Mutating a minibinder against the CRISPR protein Cse2/CasB

The target was the bacterial type I-E CRISPR-associated protein Cse2/CasB, a subunit of the Cascade surveillance complex. All structures and binding effects described here were computed, and none was measured.

Target sequence: MESIQVQELIPDKTKLDRDERFVSGVIQQCIQNKGLAARLRRADNPATEYQSWELLAAYGIDLEFEQQRLPFITVAAAIAKAKTEHNGALKLGRAIAICYENGSDSNQAKARLRRLLACDDLSELCRILRPLFSLIDSKAGQSLDYLRLLKQLRRFSFNAQQVKAQWAMEFYGQPAGAKEKDA

Starting binder, 63 residues: SAQEDLDEFFREVIIKLGPKHLELAKKFAAEYEDYKRAGKSPDEIFELLKRMRREADEAVAAS

Computed backbone of the complex, before any changes:
């Protein structure tokens, strides 16, 4: 009798992978369907947001719930604009730093981070991110971790301090959960 | 679904409180279930959850 793994301990992860399926699916579909990619590139603008709604609904995203809708739209538009072929490993805070020659010591990089950390509104945050994605696409040389970013944006309005702390730690390269050395 | 995301946020509030704040956790659970039973919109439930998060933060900081 073979030792059967306990199936109940494993199956719940597949139900919790909606975000991963979305990111992987958007990447794949943008490669295969230029019309969809064009619609998604326009979807981070309120006037053309509706062009993403069929895709969002297919993933069970509630179009009337802005806190759910905006993170998915923002990430989908970013993926479509970047023309990425895979989810990357580059965290947003680190991406900002590496866009500049002096990294996290750059005054310009710090100013970009401070603008992000000063934001408290999800809609405003998503608008601020658009030019940052353009900078990262032109300067960083590697793909963002869009799955990580999606999860951060989904939580932003609920726990902004945690999300902002993560971006700051990514920017400076500090280990997650470490005590700050200074204020 | 919206409800799956909202349930996830609620669980996070309860985990934040932990066993030291059981009475508050019970109060939050009852209020959350009442909102769901009353058919409150996802936006209304999300506003409730943001308030609960703030209260949980205050309770933990005070203890």
């Amino acid at each position: 009798m073979e030792s059967i793994q306990v199936q109940e301990l494993i199956p719940d992860k597949t139900k919790l992978d909606r975000d991963e399926r979305f990111v992987s699916g958007v990447i794949q579909q943008c490669i295969q369907n230029k019309g969809l990619a064009a619609r998604l590139r326009r979807a981070d603008n309120p006037a053309t947001e509706y062009q993403s709604w069929e895709l969002l609904a297919a993933y069970g995203i509630d179009l009337e719930f802005e806190q759910q809708r905006l993170p998915f739209i923002t990430v989908a538009a970013a993926i479509a604009k970047a023309k990425t072929e895979h989810n990357g490993a580059l965290k947003l805070g680190r991406a900002i730093a590496i866009c500049y020659e002096n990294g996290s010591d750059s005054n310009q990089a710090k100013a970009r981070l401070r603008r992000l950390l000063a934001c408290d509104d999800l809609s405003e945050l998503c608008r601020i991110l658009r030019p940052l994605f353009s900078l990262i696409d032109s300067k960083a040389g590697q793909s963002l971790d869009y799955l990580r970013l999606l999860k951060q944006l989904r939580r932003f309005s609920f726990n902004a301090q945690q999300v902002k702390a993560q971006w700051a730690m990514e920017f400076y390269g500090q280990p997650a959960g470490a005590k700050e050395k200074d204020a | 679904s919206a409800q799956e995301d909202l349930d996830e946020f609620f669980r996070e509030v309860i985990i934040k409180l932990g066993p030291k704040h059981l009475e508050l956790a019970k109060k939050f659970a009852a209020e959350y279930e009442d909102y769901k039973r009353a058919g409150k919109s996802p936006d209304e439930i999300f506003e409730l959850l943001k308030r609960m998060r703030r209260e949980a933060d205050e309770a933990v900081a005070a203890s």

The starting design met the target with helices 1 and 3. Along helix 1, binder Asp5 formed salt bridges with target Arg18 and Arg154 and a hydrogen bond with Gln68, while binder Glu8 and Glu12 paired with target Arg154 and Arg155, respectively. Binder Ala2, Leu6 and Pro42 rested against target Phe65, and binder Phe9, Val13 and Arg53 against target Phe158. Binder Phe46 spanned both rings, and the backbone of binder Ser1 hydrogen-bonded to target Gly60 and Gln68.

Each candidate carried mutations made in the running best, which was initially this design.

1. For variant Phe9Glu, predicted target affinity was far lower than for the running best. The binder's helix 1 phenylalanine had lain against target Arg155 and Phe158, and with glutamate there was no reliable binding pose. Although a carboxylate might seem a good partner for arginine, this position probably needed a nonpolar face to cover the target's ring.

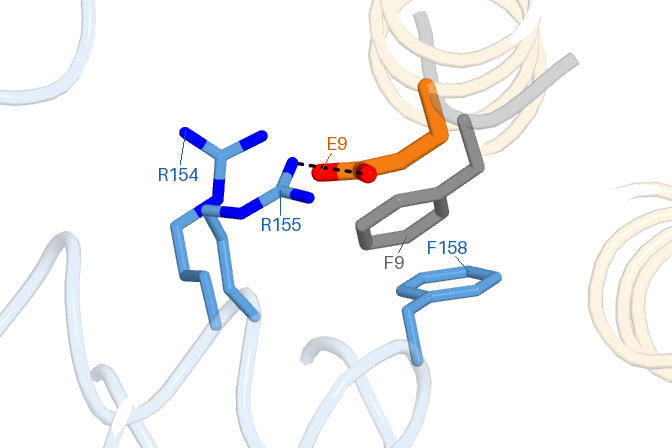
Phe9Glu beside target Arg154, Arg155 and Phe158, with the old side chain gray, the new one orange and target residues blue, as in all close-ups. In every panel, a dashed line is a polar contact in that particular model; the discussion ignores those that don't recur across predictions.

2. Think of Lys50Trp as a large downgrade to predicted binding. The lysine, on binder helix 3, had only grazed target Ser157 and Phe158, yet the candidate could not be placed with confidence. A rigid indole may have been too bulky for an edge that accommodated a flexible chain.

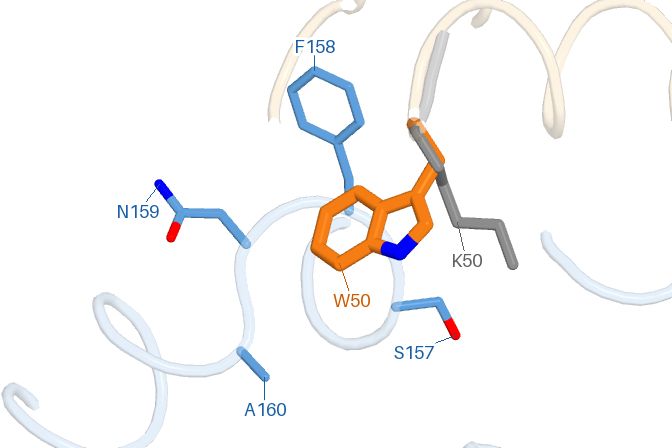
Lys50Trp laid onto the earlier design's pose, near target Ser157, Phe158, Asn159 and Ala160.

3. Against the target, the Asp43Glu form was predicted to perform better than the running best. The helix 3 aspartate had just brushed target Glu64, Phe65 and Glu66, whereas glutamate packed against Phe65. Binder Asp5 also settled against target Gln68. With the charge unchanged, the extra methylene plausibly helped by reaching the ring. This candidate became the running best.

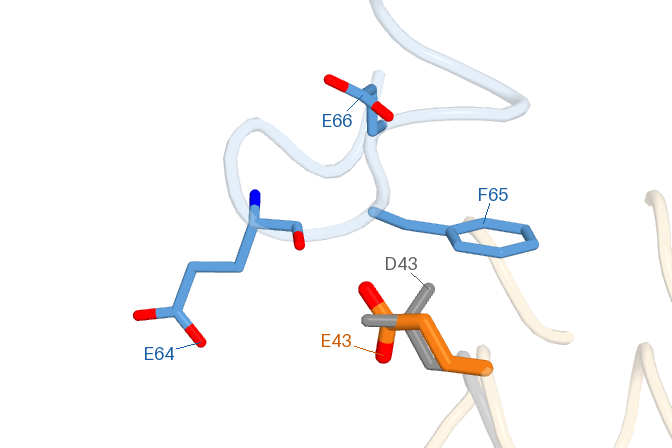
Asp43Glu with target Glu64, Phe65 and Glu66.

4. The Leu49Asp variant was predicted to associate with the target far less readily than the running best. The leucine, on helix 3, had made only glancing contact with target Phe158, but no dependable pose emerged with aspartate. A short, charged side chain probably suited neither that ring's surroundings nor the binder's own helix packing.

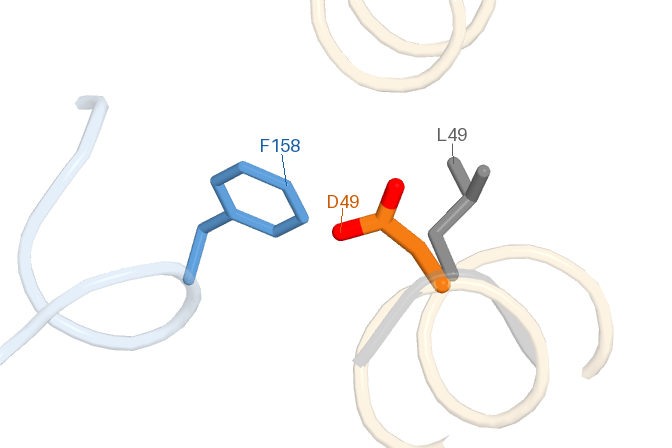
Leu49Asp laid onto the earlier design's pose, beside target Phe158.

5. Variant Lys16Glu/Pro42Ala had higher predicted affinity than the running best. Binder position 16, on helix 1, had no lasting target contact before or after, and alanine at 42, on helix 3, leaned on target Phe65 as proline had. Binder Glu8 lost a salt bridge it had been making with target Arg155, and binder Glu12 left target Phe158. The contacts therefore did not explain the gain, and neither mutation could be credited alone. Both were carried forward.

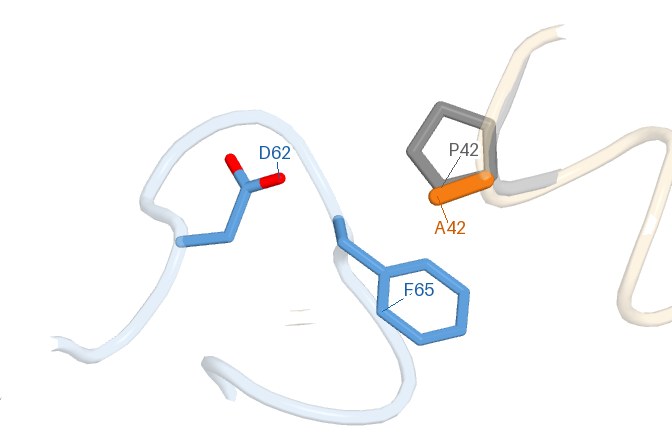
Pro42Ala with target Asp62 and Phe65.

6. Arg53Gly amounted to a large downgrade to predicted binding. The helix 3 arginine had packed against target Phe158 and Asn159. Glycine kept no steady contact, and the binder shifted on the target. The long side chain had probably helped hold this end of the interface, and glycine may also have loosened the helix.

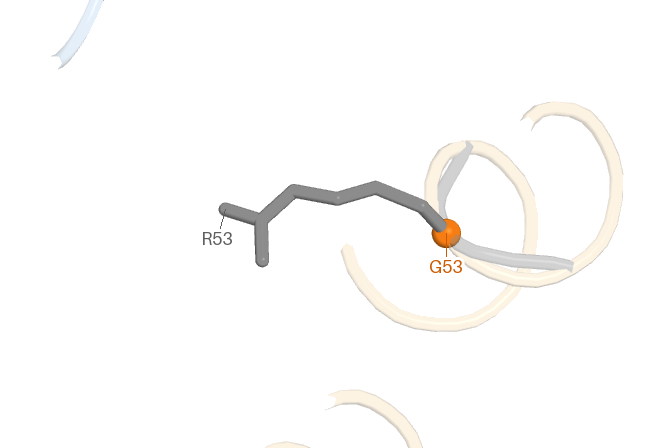
Arg53Gly with the old binder laid onto the new pose and no target residue close enough to be drawn.

7. The Leu6Phe form was expected to bind the target better than the running best. Like leucine, the new helix 1 side chain packed against target Phe65, and its broader aromatic face plausibly fitted that ring more closely. The backbone of binder Ala2 gained a hydrogen bond to target Gln68, and binder Glu8 recovered its salt bridge with target Arg155. The mutation joined the running best.

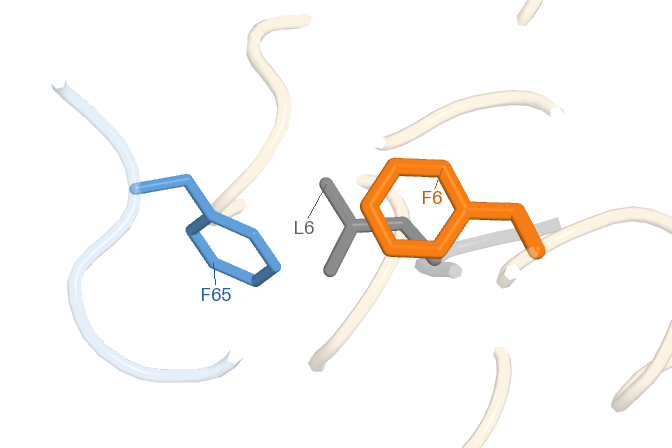
Leu6Phe with target Phe65.

8. The Arg11Thr variant was modelled as associating less readily than the running best. On helix 1, arginine had touched target Leu9, while threonine touched target Ile10. Binder Asp7 and Phe10 picked up target Pro11, and binder Ile15 reached target Ile10. However, binder Ala2 lost target Asp62, and binder Phe9 lost target Arg155. The new contacts near the target's N-terminus apparently did not repay those given up in the main site.

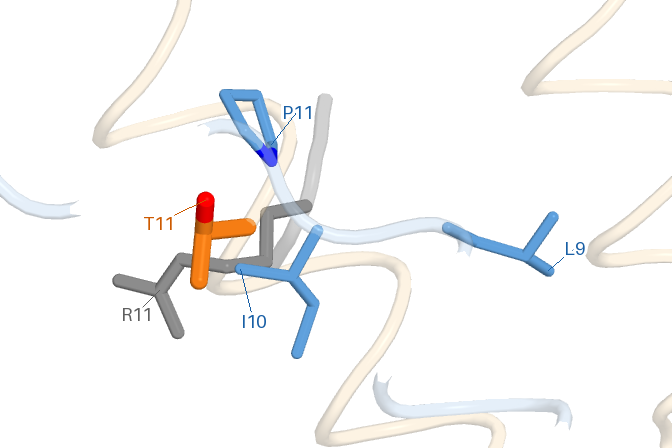
Arg11Thr with target Leu9, Ile10 and Pro11.

9. For variant Ala2Gly/Glu8Lys, computed affinity fell far below that of the running best, and no trustworthy pose remained. On helix 1, Ala2 had packed against target Asp62 and Phe65 and bonded through its backbone to Gln68, while binder Glu8 had bridged target Arg154 and Arg155. Glycine removed a methyl group and lysine put positive charge beside the arginines, but this candidate could not separate the effects.

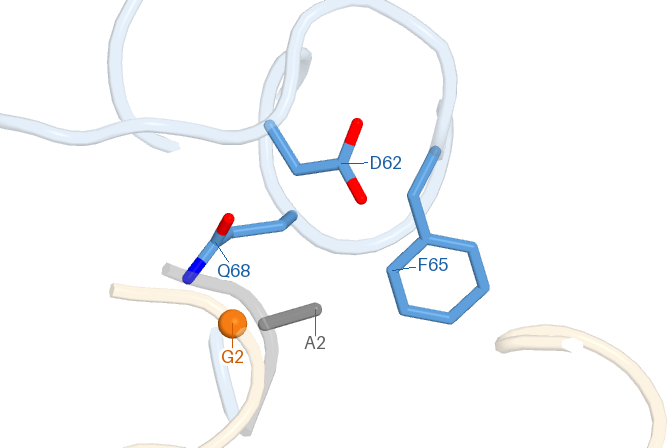
Ala2Gly laid onto the earlier design's pose, near target Asp62, Phe65 and Gln68.

10. Think of Leu49Tyr as a downgrade to predicted binding. By now the leucine packed against target Phe158. Tyrosine kept that contact and added a hydrogen bond to the same residue's backbone, and binder Phe6 also reached the ring. Yet binder Val13 and Arg53 both lost touch with it, suggesting that the larger side chain displaced useful neighbors. Together with the aspartate result, this pointed to a preference for a medium-sized nonpolar residue.

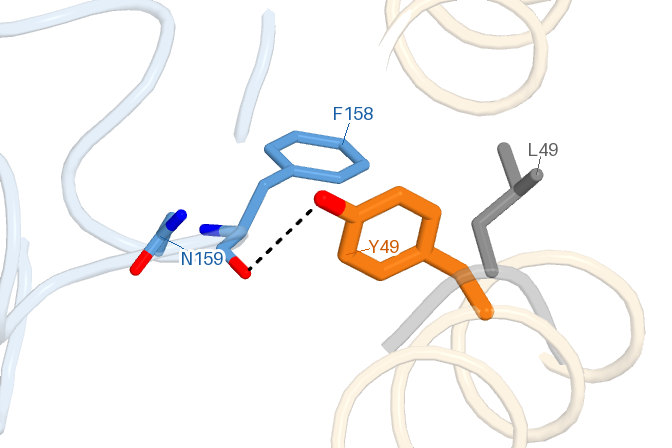
Leu49Tyr with target Phe158 and Asn159.

11. Against the target, the Asp5Ala/Glu12Gln form was predicted to perform far worse than the running best. Binder Asp5 had engaged target Arg18, Arg154 and Gln68, and binder Glu12 had paired with target Arg155. With both helix 1 charges removed, the candidate found no convincing pose. Weaker attraction to the arginines was the likely cause, though each mutation's share was unknown.

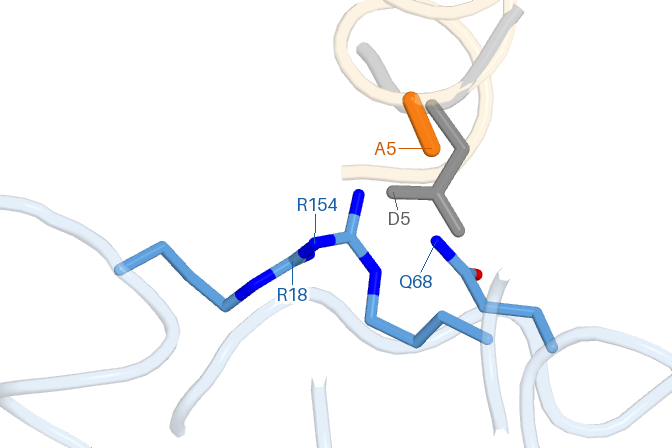
Asp5Ala laid onto the earlier design's pose, near target Arg18, Gln68 and Arg154.

12. The Lys50Asp variant was expected to associate far less readily than the running best. The lysine had come to lie against target Phe158, and aspartate left the pose uncertain. Since tryptophan had also fared badly here, charge reversal was unlikely to be the whole story. Lysine's slender, flexible chain may have lined the ring in a way neither replacement could.

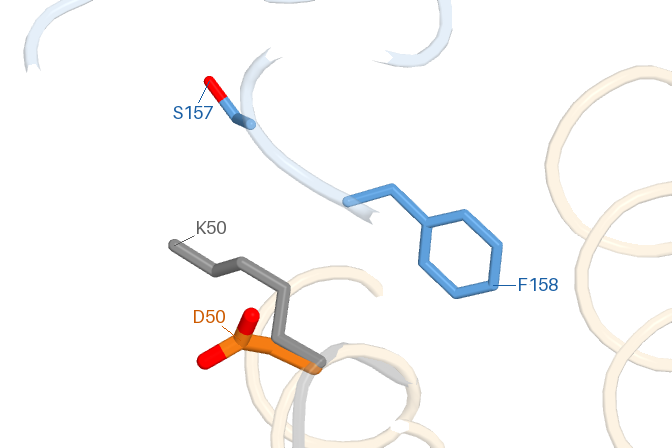
Lys50Asp laid onto the earlier design's pose, near target Ser157 and Phe158.

13. Variant Glu8Lys had far lower predicted affinity than the running best. The glutamate's salt bridges with target Arg154 and Arg155 gave way to a likely repulsion, and no reliable pose was found. This mutation was thus enough by itself to produce a loss like that of candidate 9, leaving the effect of Ala2Gly unresolved.

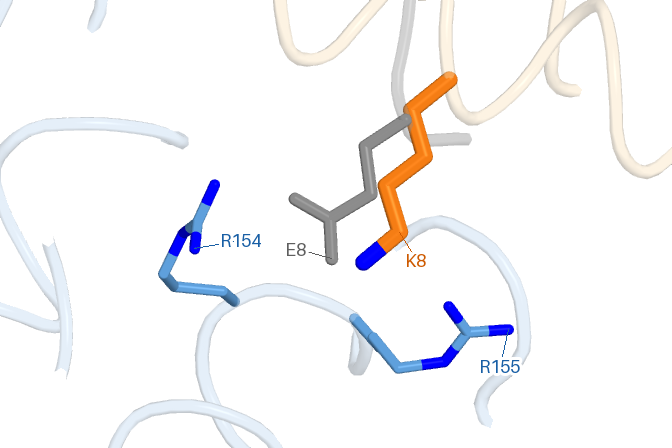
Glu8Lys with target Arg154 and Arg155.

14. Phe9Trp came out as a large downgrade to computed binding. Phenylalanine had been nestled against target Arg154, Arg155 and Phe158, but tryptophan retained only Phe158. Aromatic character was evidently not sufficient. Taken with the glutamate result, this suggested a site that needed both the nonpolar surface and the size of a phenyl ring.

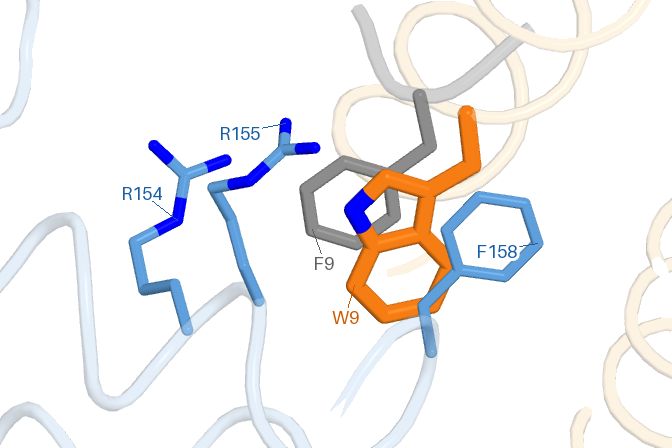
Phe9Trp with target Arg154, Arg155 and Phe158.

15. The Asp5Ser form was predicted to bind far worse than the running best. Aspartate had formed salt bridges with target Arg18 and Arg154, besides hydrogen-bonding and packing with Gln68, and the serine candidate had no credible pose. A hydroxyl can form hydrogen bonds but cannot balance the arginines' charge. That fitted the loss seen when alanine occupied this position in candidate 11.

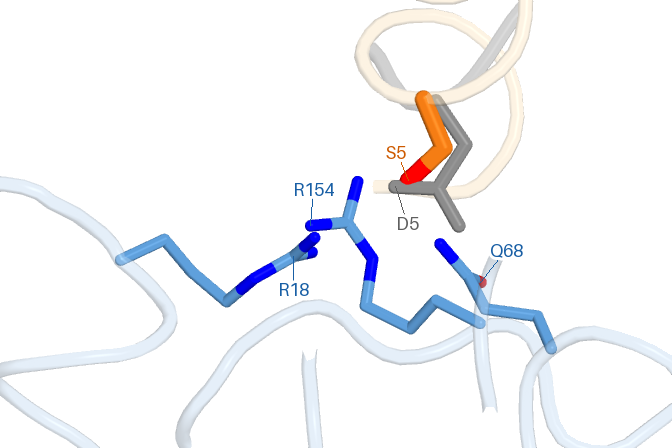
Asp5Ser laid onto the earlier design's pose, near target Arg18, Gln68 and Arg154.

The best design overall was candidate 7, which carried Leu6Phe/Lys16Glu/Pro42Ala/Asp43Glu. Its interface was modelled with confidence, and its predicted binding was far better than that of the starting design.

Final binder: SAQEDFDEFFREVIIELGPKHLELAKKFAAEYEDYKRAGKSAEEIFELLKRMRREADEAVAAS

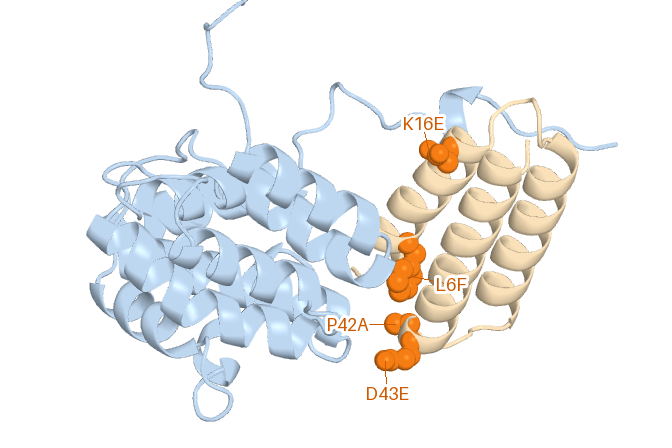
The whole final complex, with the target pale blue, the binder pale orange and side chains that differ from the start as orange spheres.

The predictions favored a binder that met the target's Arg18, Arg154 and Arg155 with acids and closely covered its Phe65 and Phe158. On the charged side, that meant aspartate at binder position 5 and glutamate at 8. Binder Glu12 also paired with target Arg155, but was never changed alone.

Around target Phe65, where the gains clustered, the predictions favored phenylalanine at binder position 6 and glutamate at 43, with Ala42 accepted alongside Glu16. Around target Phe158, they favored keeping binder Phe9, Leu49 and the long chains of Lys50 and Arg53. Binder Phe46 touched both rings but went untested, and at the interface's edge arginine was preferred to threonine at binder position 11.

The changes to avoid, by these predictions, were removing the charge at binder position 5, reversing it at 8, stripping the side chain from 53, and placing acids or larger rings at 9, 49 or 50.